The target is protein N-terminal glutamine amidohydrolase from Myxococcales.

Target sequence: MTYAYTPYYCEENVFHLCSDPTLPASTRAAIVVSNALRRVAVAHQRAAPNADAPIIWDYHVLLAAWSVEGWAIWDLDTTLGLPVPLDLYLRASFAYPEGFAPPFDARFRVIPAAQYRSTLCSDRSHMREASGRYRAPPPHWPPIGTGTNLDRFIDMDDDFVGEVVGLAELPAALARLEPSEPTPQ

Starting nanobody, numbered sequentially along the chain: QVQLVESGGGLVQTGDSLRLSCAASGRTSSIAIMGWFRQAPGKERELVAAIRVSSGGTYYADFAKGRFTISRDNAKNMLYLRMSSLKPEDTAVYYCAADGPLPARTSLDIFDYWGQGTQVTVSS

The two are predicted to dock like this:
Amino acid sequence: MTYAYTPYYCEENVFHLCSDPTLPASTRAAIVVSNALRRVAVAHQRAAPNADAPIIWDYHVLLAAWSVEGWAIWDLDTTLGLPVPLDLYLRASFAYPEGFAPPFDARFRVIPAAQYRSTLCSDRSHMREASGRYRAPPPHWPPIGTGTNLDRFIDMDDDFVGEVVGLAELPAALARLEPSEPTPQ
Amino acid sequence: QVQLVESGGGLVQTGDSLRLSCAASGRTSSIAIMGWFRQAPGKERELVAAIRVSSGGTYYADFAKGRFTISRDNAKNMLYLRMSSLKPEDTAVYYCAADGPLPARTSLDIFDYWGQGTQVTVSS
């Protein structure tokens, strides 16, 4: 099973996950993870120098999808599995070791998948150096839209799309996106 | 390499205000975050406040909220900490610190560069 994936371009990876037909067809949300310093600690990340160390990201992007078995997380950079049940993902990924909590506490912008896809623009300028060289090889697919609004997604104090919550409130924020009662027939 | 030099410490009375300054020099274009730490005698160093250079986003420890303000003059590469309503428990050596852009880091020591510190003493 292969997902669209380019290392370090998590917002674009999730853009493609939002419309991936192999995921549960019901409710999906993009989740942008960051904080005021753009330093969030995430455990069990493939990019970490060793298996027991968390990584400090400036931001990270996840997909959440709901099914009759509950919410699950697609984090394409996690070593925990793919997908991971919401509760397990949060406990394992954000169980901060002593000394990490401030300033590394994560904030989460939760955005319905359709809104994420219709709103995100990235020209990848955040990955270009003054020389024009990319800090990491860009995706083979075209840039998303025209210009960039990525900083607005990452800024957890910006009054922008989605709902910004802390770790403890994230399950409730996702629950508010669940379908109304299904119509059995 | 980055050098950080603090100034503005001293002896003040309970309730006074004080402004600490930190001058950054060297390869300062690589600095992403600056912050203030403090260490009281017999205690561990603790983060007071931090600021992201590019966005101006800030963090404050609970004891600092409402009393302390971190700010930065990007043109002069100066970091400031305005402390008001000072209490004897704010007595400590205050350190300026800086961190570079990611790549990923895995350590509590995300701040690569440190000043020598400036003493703040608040008398009762």
């Amino acid at each position: 099973m292969t997902y669209a994936y380019t290392p370090y371009y998590c917002e674009e990876n999730v853009f493609h996950l939002c419309s991936d037909p192999t995921l549960p067809a019901s409710t999906r949300a993009a989740i942008v993870v960051s904080n005021a310093l753009r330093r969030v600690a995430v455990a069990h990340q493939r990019a970490a120098p060793n298996a027991d160390a968390p990584i400090i990201w400036d931001y990270h992007v996840l997909l959440a999808a709901w099914s009759v078995e509950g919410w699950a997380i697609w984090d394409l950079d996690t070593t925990l599995g793919l997908p991971v049940p919401l509760d397990l993902y949060l406990r394992a990924s954000f169980a901060y070791p002593e000394g990490f909590a401030p300033p590394f506490d994560a904030r989460f912008r939760v955005i319905p998948a359709a809104q994420y896809r219709s709103t995100l623009c990235s020209d990848r300028s955040h990955m270009r150096e003054a020389s024009g060289r990319y800090r990491a090889p860009p995706p083979h697919w075209p840039p998303i839209g025209t210009g960039t609004n990525l900083d607005r997604f990452i800024d957890m104090d910006d009054d922008f799309v989605g709902e910004v919550v802390g770790l403890a409130e994230l399950p409730a924020a996702l629950a508010r996106l669940e379908p109304s009662e299904p119509t059995p027939q | 390499q980055v050098q950080l030099v603090e100034s503005g410490g001293g002896l003040v009375q309970t309730g006074d205000s004080l402004r600490l300054s930190c001058a950054a020099s060297g390869r300062t274009s690589s600095i992403a975050i600056m912050g203030w730490f403090r260490q009281a005698p017999g205690k561990e160093r603790e983060l007071v406040a931090a600021i992201r250079v590019s966005s101006g986003g800030t963090y404050y420890a609970d004891f600092a909220k409402g009393r302390f303000t971190i700010s930065r003059d990007n043109a002069k590469n100066m970091l400031y900490l305005r402390m008001s309503s000072l209490k004897p428990e704010d007595t400590a050596v205050y350190y300026c610190a800086a961190d570079g852009p990611l790549p990923a880091r895995t350590s509590l020591d995300i701040f690569d560069y440190w000043g020598q510190g400036t003493q703040v003493t608040v008398s009762s």

All structures and binding outcomes here are computed predictions, not measurements.

What does Ile33→Leu + Arg52→Asp do to the starting nanobody?

Prediction: It ranks far worse. In the starting binder, Ile33 in CDR1 rests against target Leu37 and Arg39, while Arg52 in CDR2 touches target Leu37 and Arg38 and hydrogen-bonds to the Leu37 backbone. The candidate cannot be placed reliably on the target, and neither mutation can be singled out.

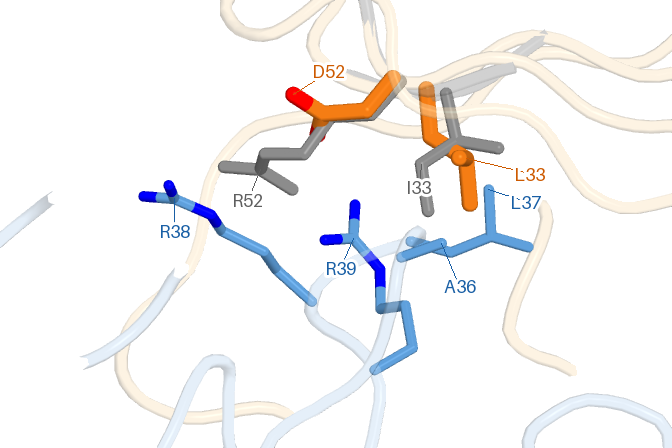
Ile33→Leu + Arg52→Asp near target Leu37, Arg38 and Arg39, with old side chains gray, new ones orange and target residues blue. The close-ups each come from a single predicted structure, whose polar contacts are dashed; the text counts only contacts that most of the models share.

How does Ile33→Asn + Arg105→Glu compare with the start?

Prediction: It ranks about the same, so the start remains the current lead. Asn33 trades contact with target Arg39 for a hydrogen bond to the Leu37 backbone. In CDR3, Arg105 had a backbone hydrogen bond to target Ile56, whereas Glu105 only grazes target Pro49 and Ile55. Gains and losses may cancel.

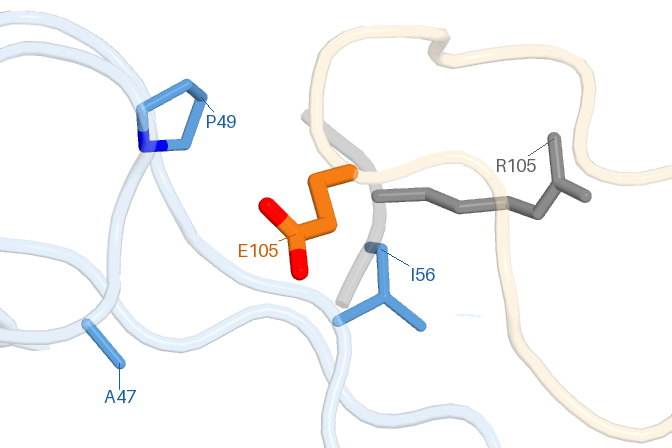
Arg105→Glu with target Ala47, Pro49 and Ile56.

What about Arg52→His?

Prediction: This mutation is predicted to strengthen binding, and the candidate becomes the current lead. His52 still lies against target Leu37 and Arg38, though the backbone hydrogen bond is gone. Arginine held a positive charge near target Arg38 and Arg39, so a mostly neutral histidine probably relieves repulsion while preserving the packing.

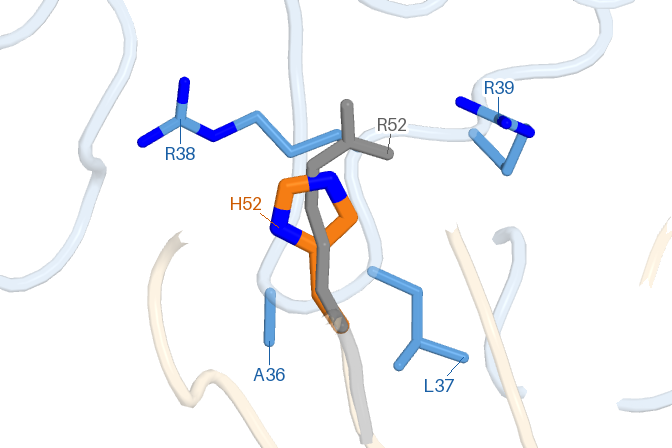
Arg52→His beside target Leu37, Arg38 and Arg39.

How does the current lead respond to Tyr59→Arg + Thr106→Pro?

Prediction: Predicted affinity decreases sharply. Arg59 in CDR2 keeps the tyrosine's contacts with target Leu37, Pro102 and Pro103 and adds a salt bridge to target Asp105. Pro106 in CDR3 touches target Pro49, as threonine did. Binder Leu102 loses contact with target Arg39, but these changes do not readily explain so large a drop.

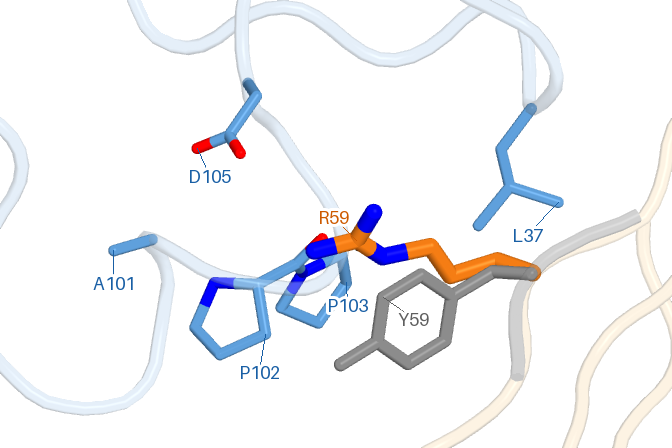
Tyr59→Arg among target Leu37, Pro102, Pro103 and Asp105.

Where does His52→Trp + Tyr59→Val rank?

Prediction: Far lower than the current lead. Both mutations replace CDR2 rings that meet target Leu37, with His52 also reaching target Arg38 and Tyr59 target Pro102 and Pro103. No dependable bound arrangement emerges, so the new contacts are unknown.

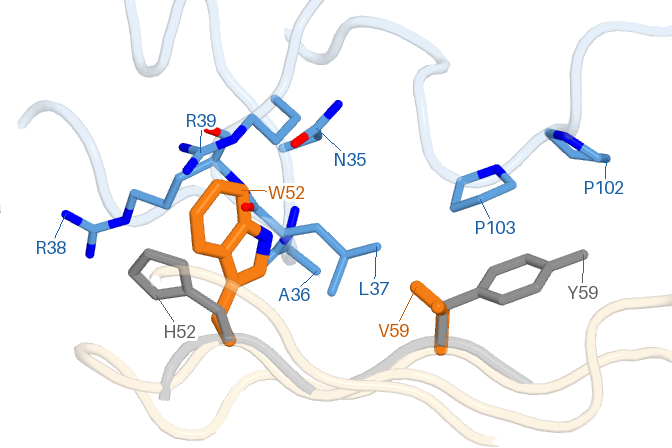
His52→Trp + Tyr59→Val overlaid on the earlier design's pose, with target Leu37, Arg38, Pro102 and Pro103.

What is the effect of Gly57→Ala?

Prediction: It is predicted to weaken binding greatly. Gly57 in CDR2 only brushes target Ala36 and Leu37, and the alanine candidate has no trustworthy placement. There may be no room for a methyl group, or the loop may need a backbone shape that favors glycine.

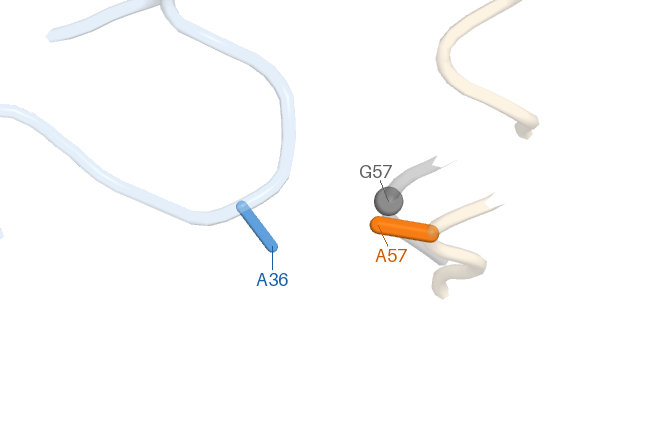
Gly57→Ala next to target Ala36.

What happens with Pro103→Leu + Ala104→Val in CDR3?

Prediction: Predicted affinity increases, and both mutations are carried forward. Neither old residue had a lasting contact with the target. Now Leu103 meets target Tyr8 and Arg135, and Val104 meets target Tyr8 and Ile55, although binder Leu102 lets go of target Arg39. The larger hydrophobic side chains probably bury more surface, but their separate contributions are unknown.

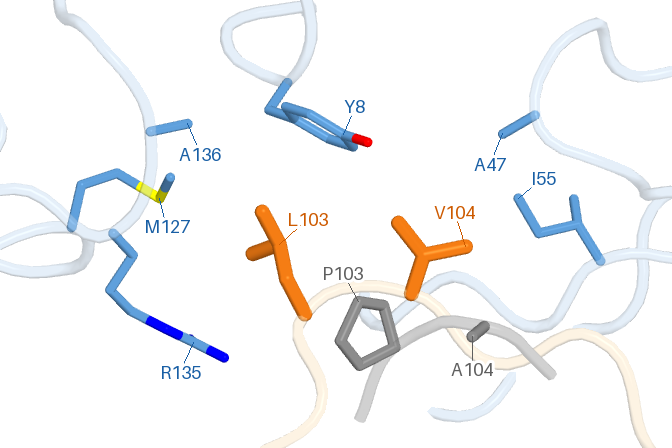
Pro103→Leu + Ala104→Val with target Tyr8, Ile55, Met127 and Arg135.

How does Pro101→Glu fare?

Prediction: Predicted affinity is essentially unchanged, and the current lead stays. Like the proline, Glu101 in CDR3 only skims target Arg135, despite their opposite charges. Binder Leu103 picks up contact with target Met127, to no evident benefit.

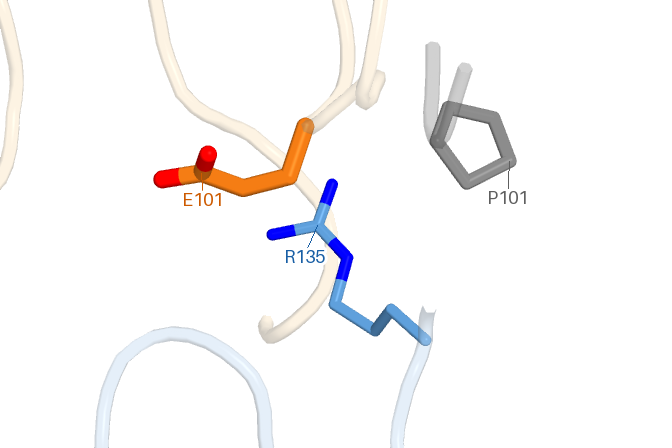
Pro101→Glu near target Arg135, with the old binder overlaid on the new pose.

What does His52→Asn do?

Prediction: The candidate ranks worse, so His52 is retained. Asn52 keeps contact with target Leu37 and hydrogen-bonds to its backbone, but no longer reaches target Arg38. The histidine ring's broader packing seems to be worth more than that hydrogen bond.

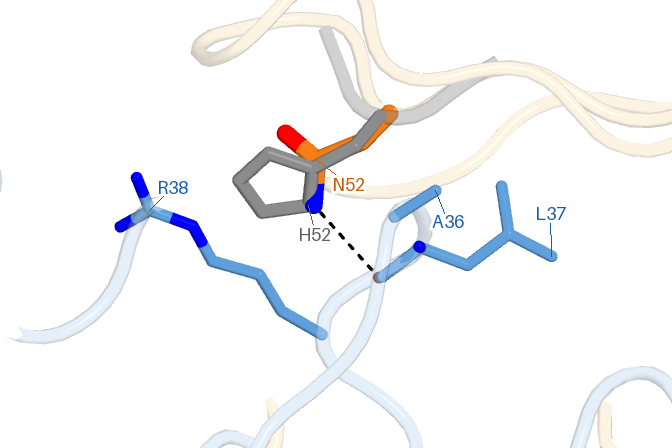
His52→Asn beside target Ala36, Leu37 and Arg38.

And Asp99→Glu + Pro101→Glu?

Prediction: This candidate ranks higher and becomes the current lead. Glu99 in CDR3 keeps the salt bridge that aspartate made with target Arg39, while position 101 still hardly reaches target Arg135. Since Pro101→Glu alone made no difference, the gain likely involves Glu99, by itself or together with Glu101. Its longer side chain may meet the arginine with better geometry.

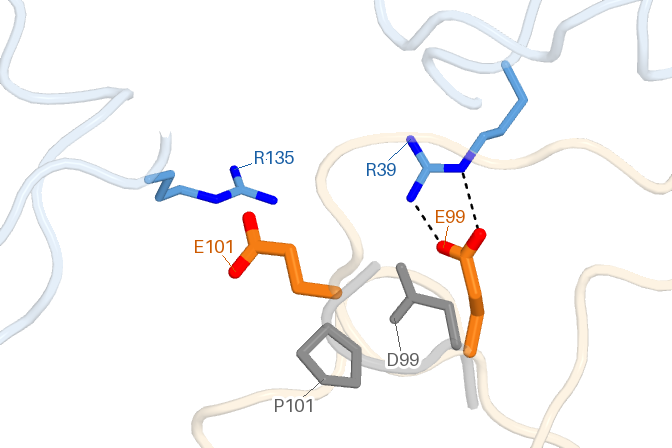
Asp99→Glu + Pro101→Glu with target Arg39 and Arg135.

What follows from Gly100→Arg?

Prediction: Predicted affinity is higher, and the mutation joins the current lead. Neither glycine nor arginine at this CDR3 position touches the target consistently, so direct contacts do not explain the gain. Replacing a flexible glycine might steady the loop between binder Glu99 and Glu101.

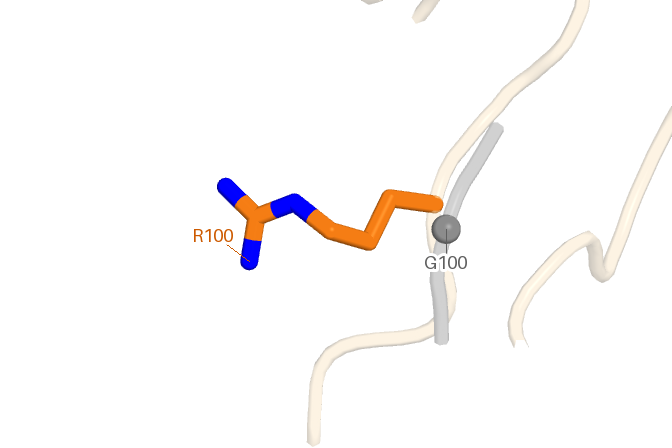
Gly100→Arg, with no target residue near enough to be drawn.

How does His52→Arg + Leu103→Lys compare?

Prediction: It ranks much lower. Arg52 regains its hydrogen bond to the target Leu37 backbone but puts positive charge back beside target Arg38. Leu103 lay against target Tyr8, Met127 and Arg135; Lys103 leaves Arg135, forms a salt bridge and backbone hydrogen bond with target Asp58, and hydrogen-bonds to target Tyr59. Binder Glu101 loses the salt bridge it makes with target Arg135 in the current lead and sits near the like-charged Asp58, while binder Arg105 loses packing against target Ile56. Repulsion and lost contacts may outweigh the new bonds.

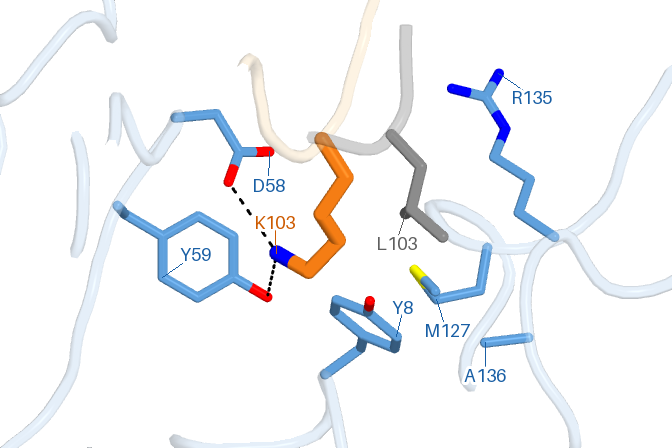
Leu103→Lys among target Tyr8, Asp58, Tyr59, Met127 and Arg135.

What does Ile33→Trp change?

Prediction: Predicted affinity is far lower. Ile33 leaned on target Arg39, whereas Trp33 meets target Leu37 and Arg38, and the nanobody shifts. Binder Ala50 and His52 come off target Leu37, and framework Leu47 moves from target Pro103 to Leu37. Despite new contacts with target Ala136 and Asp151, the bulky ring appears to displace a better fit.

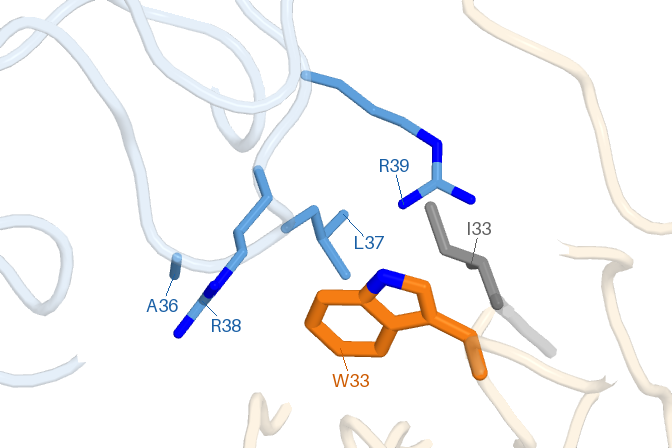
Ile33→Trp beside target Leu37, Arg38 and Arg39.

What about Ser55→Asp + Leu108→Trp?

Prediction: The pair is predicted to weaken binding substantially. Ser55 in CDR2 only grazed target Ala36 and Arg38; Asp55 forms a salt bridge with Arg38 but also approaches the negative target Asp151. In CDR3, Leu108 touched target Ile56 and Phe104, while Trp108 keeps Ile56 and spreads over target Arg39, Ala41, Phe100, Pro102 and Pro103. The binder shifts, pulling its Ala50 and Tyr59 off target Leu37 and its Leu47 off target Pro103, which may cost more than the new contacts supply.

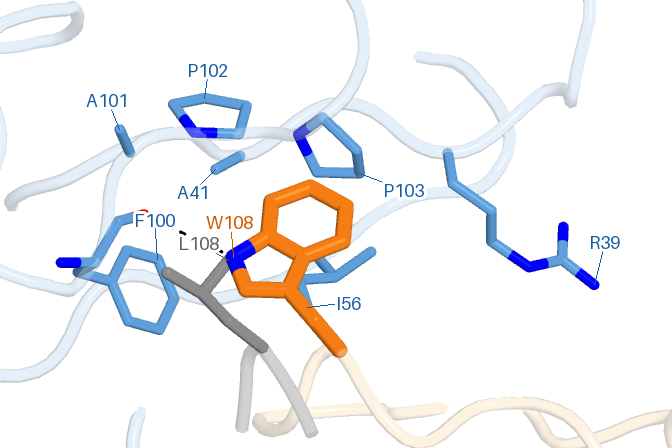
Leu108→Trp with target Arg39, Ala41, Ile56, Phe100, Pro102 and Pro103.

Where does Ser55→Asp + Ile110→Trp stand?

Prediction: It ranks far worse than the current lead. Asp55 again pairs with target Arg38, this time near target Asp155. Trp110 in CDR3 keeps isoleucine's contact with target Phe104 and adds target Leu37, which binder Ala50 loses. Binder Tyr59 and Leu103 lose target Pro102 and Met127, respectively, and binder Arg105 nears the like-charged target Arg39. Crowding and repulsion are both plausible, as neither mutation is tested alone.

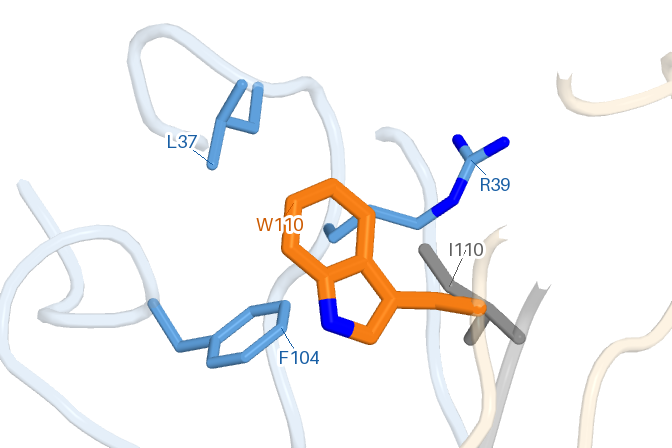
Ile110→Trp near target Leu37, Arg39 and Phe104.

What does His52→Trp do by itself?

Prediction: Predicted affinity decreases steeply. Histidine fits against target Leu37 and Arg38, but with tryptophan no reliable complex is obtained. Here the loss can be assigned to Trp52, whose double ring is probably too large for the site.

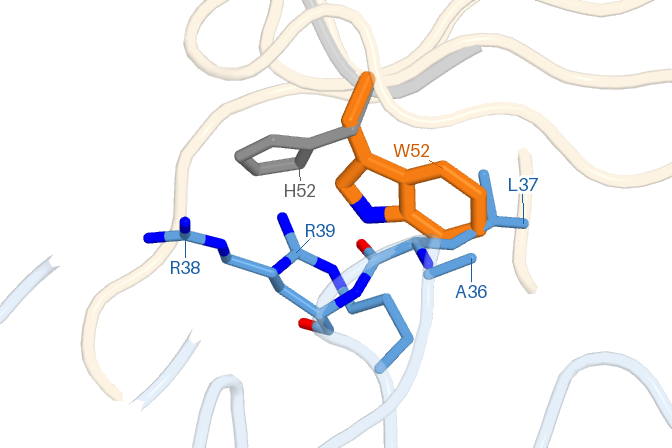
His52→Trp overlaid on the earlier design's pose, with target Leu37, Arg38 and Arg39.

How does Ile33→Gln fare?

Prediction: It ranks lower. Gln33 exchanges packing against target Arg39 for a hydrogen bond to the Leu37 backbone. Binder Ala50, Tyr59 and Leu103 lose target Leu37, Pro102 and Met127, respectively, and binder Arg105 approaches target Arg39. Asn33 made a similar exchange in an earlier pair without a net penalty, so these wider disturbances may be what matters.

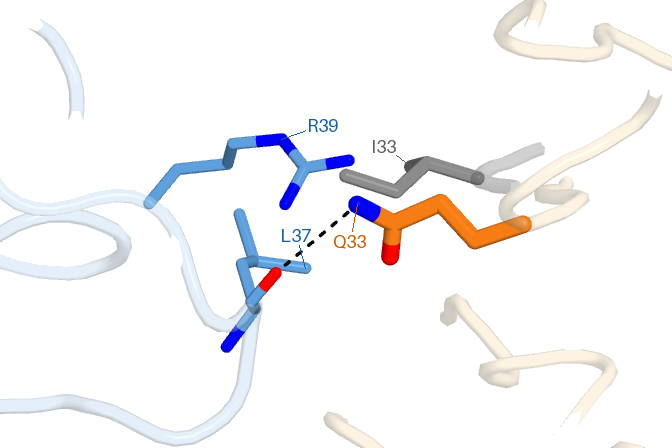
Ile33→Gln with target Leu37 and Arg39.

What is the effect of Thr106→Phe?

Prediction: The candidate ranks about level with the current lead and is not adopted. Thr106 touches target Pro49, and phenylalanine extends that contact to target Ala47, Ala48 and Ile55. The site evidently has room for a ring, but the contacts do not reveal why the extra packing brings no gain.

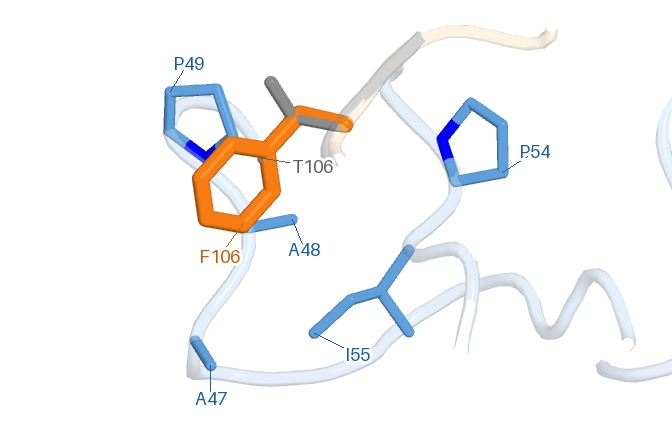
Thr106→Phe beside target Ala47, Ala48, Pro49 and Ile55.

Which design ranks highest overall?

Prediction: The one carrying Arg52→His + Asp99→Glu + Gly100→Arg + Pro101→Glu + Pro103→Leu + Ala104→Val. It ranks far better than the start, and its interface is modelled with confidence.

Final sequence: QVQLVESGGGLVQTGDSLRLSCAASGRTSSIAIMGWFRQAPGKERELVAAIHVSSGGTYYADFAKGRFTISRDNAKNMLYLRMSSLKPEDTAVYYCAAERELLVRTSLDIFDYWGQGTQVTVSS

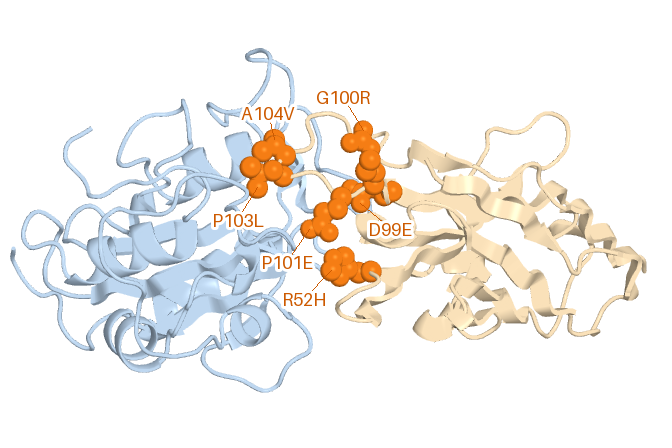
The whole final complex, with the target pale blue, the binder pale orange and side chains that differ from the start as orange spheres.

What does this target want from a binder?

Around target Leu37, Arg38 and Arg39, the predictions favor close packing from binder Ile33, Ala50, His52 and Tyr59, glycine at 57, and an acidic Glu99 paired with Arg39. Binder Leu47 and Tyr59 also cover target Pro103.

In CDR3, they favor medium-sized hydrophobic side chains: Leu103 against target Tyr8, Met127 and Arg135, Val104 against target Ile55, and Leu108 and Ile110 against target Phe104. Binder Glu101 pairs with target Arg135, the Arg105 backbone bonds to target Ile56, and Arg100 is favored without a steady contact of its own.

The predictions argue against tryptophan at binder positions 33 and 52, glutamine at 33, arginine or asparagine at 52, and alanine at 57. Asp55, Lys103, Trp108, Trp110 and replacements for Tyr59 are suspect, though tested only in pairs. Preserving the fit around target Leu37 and avoiding nearby like charges appear to matter more than adding contacts.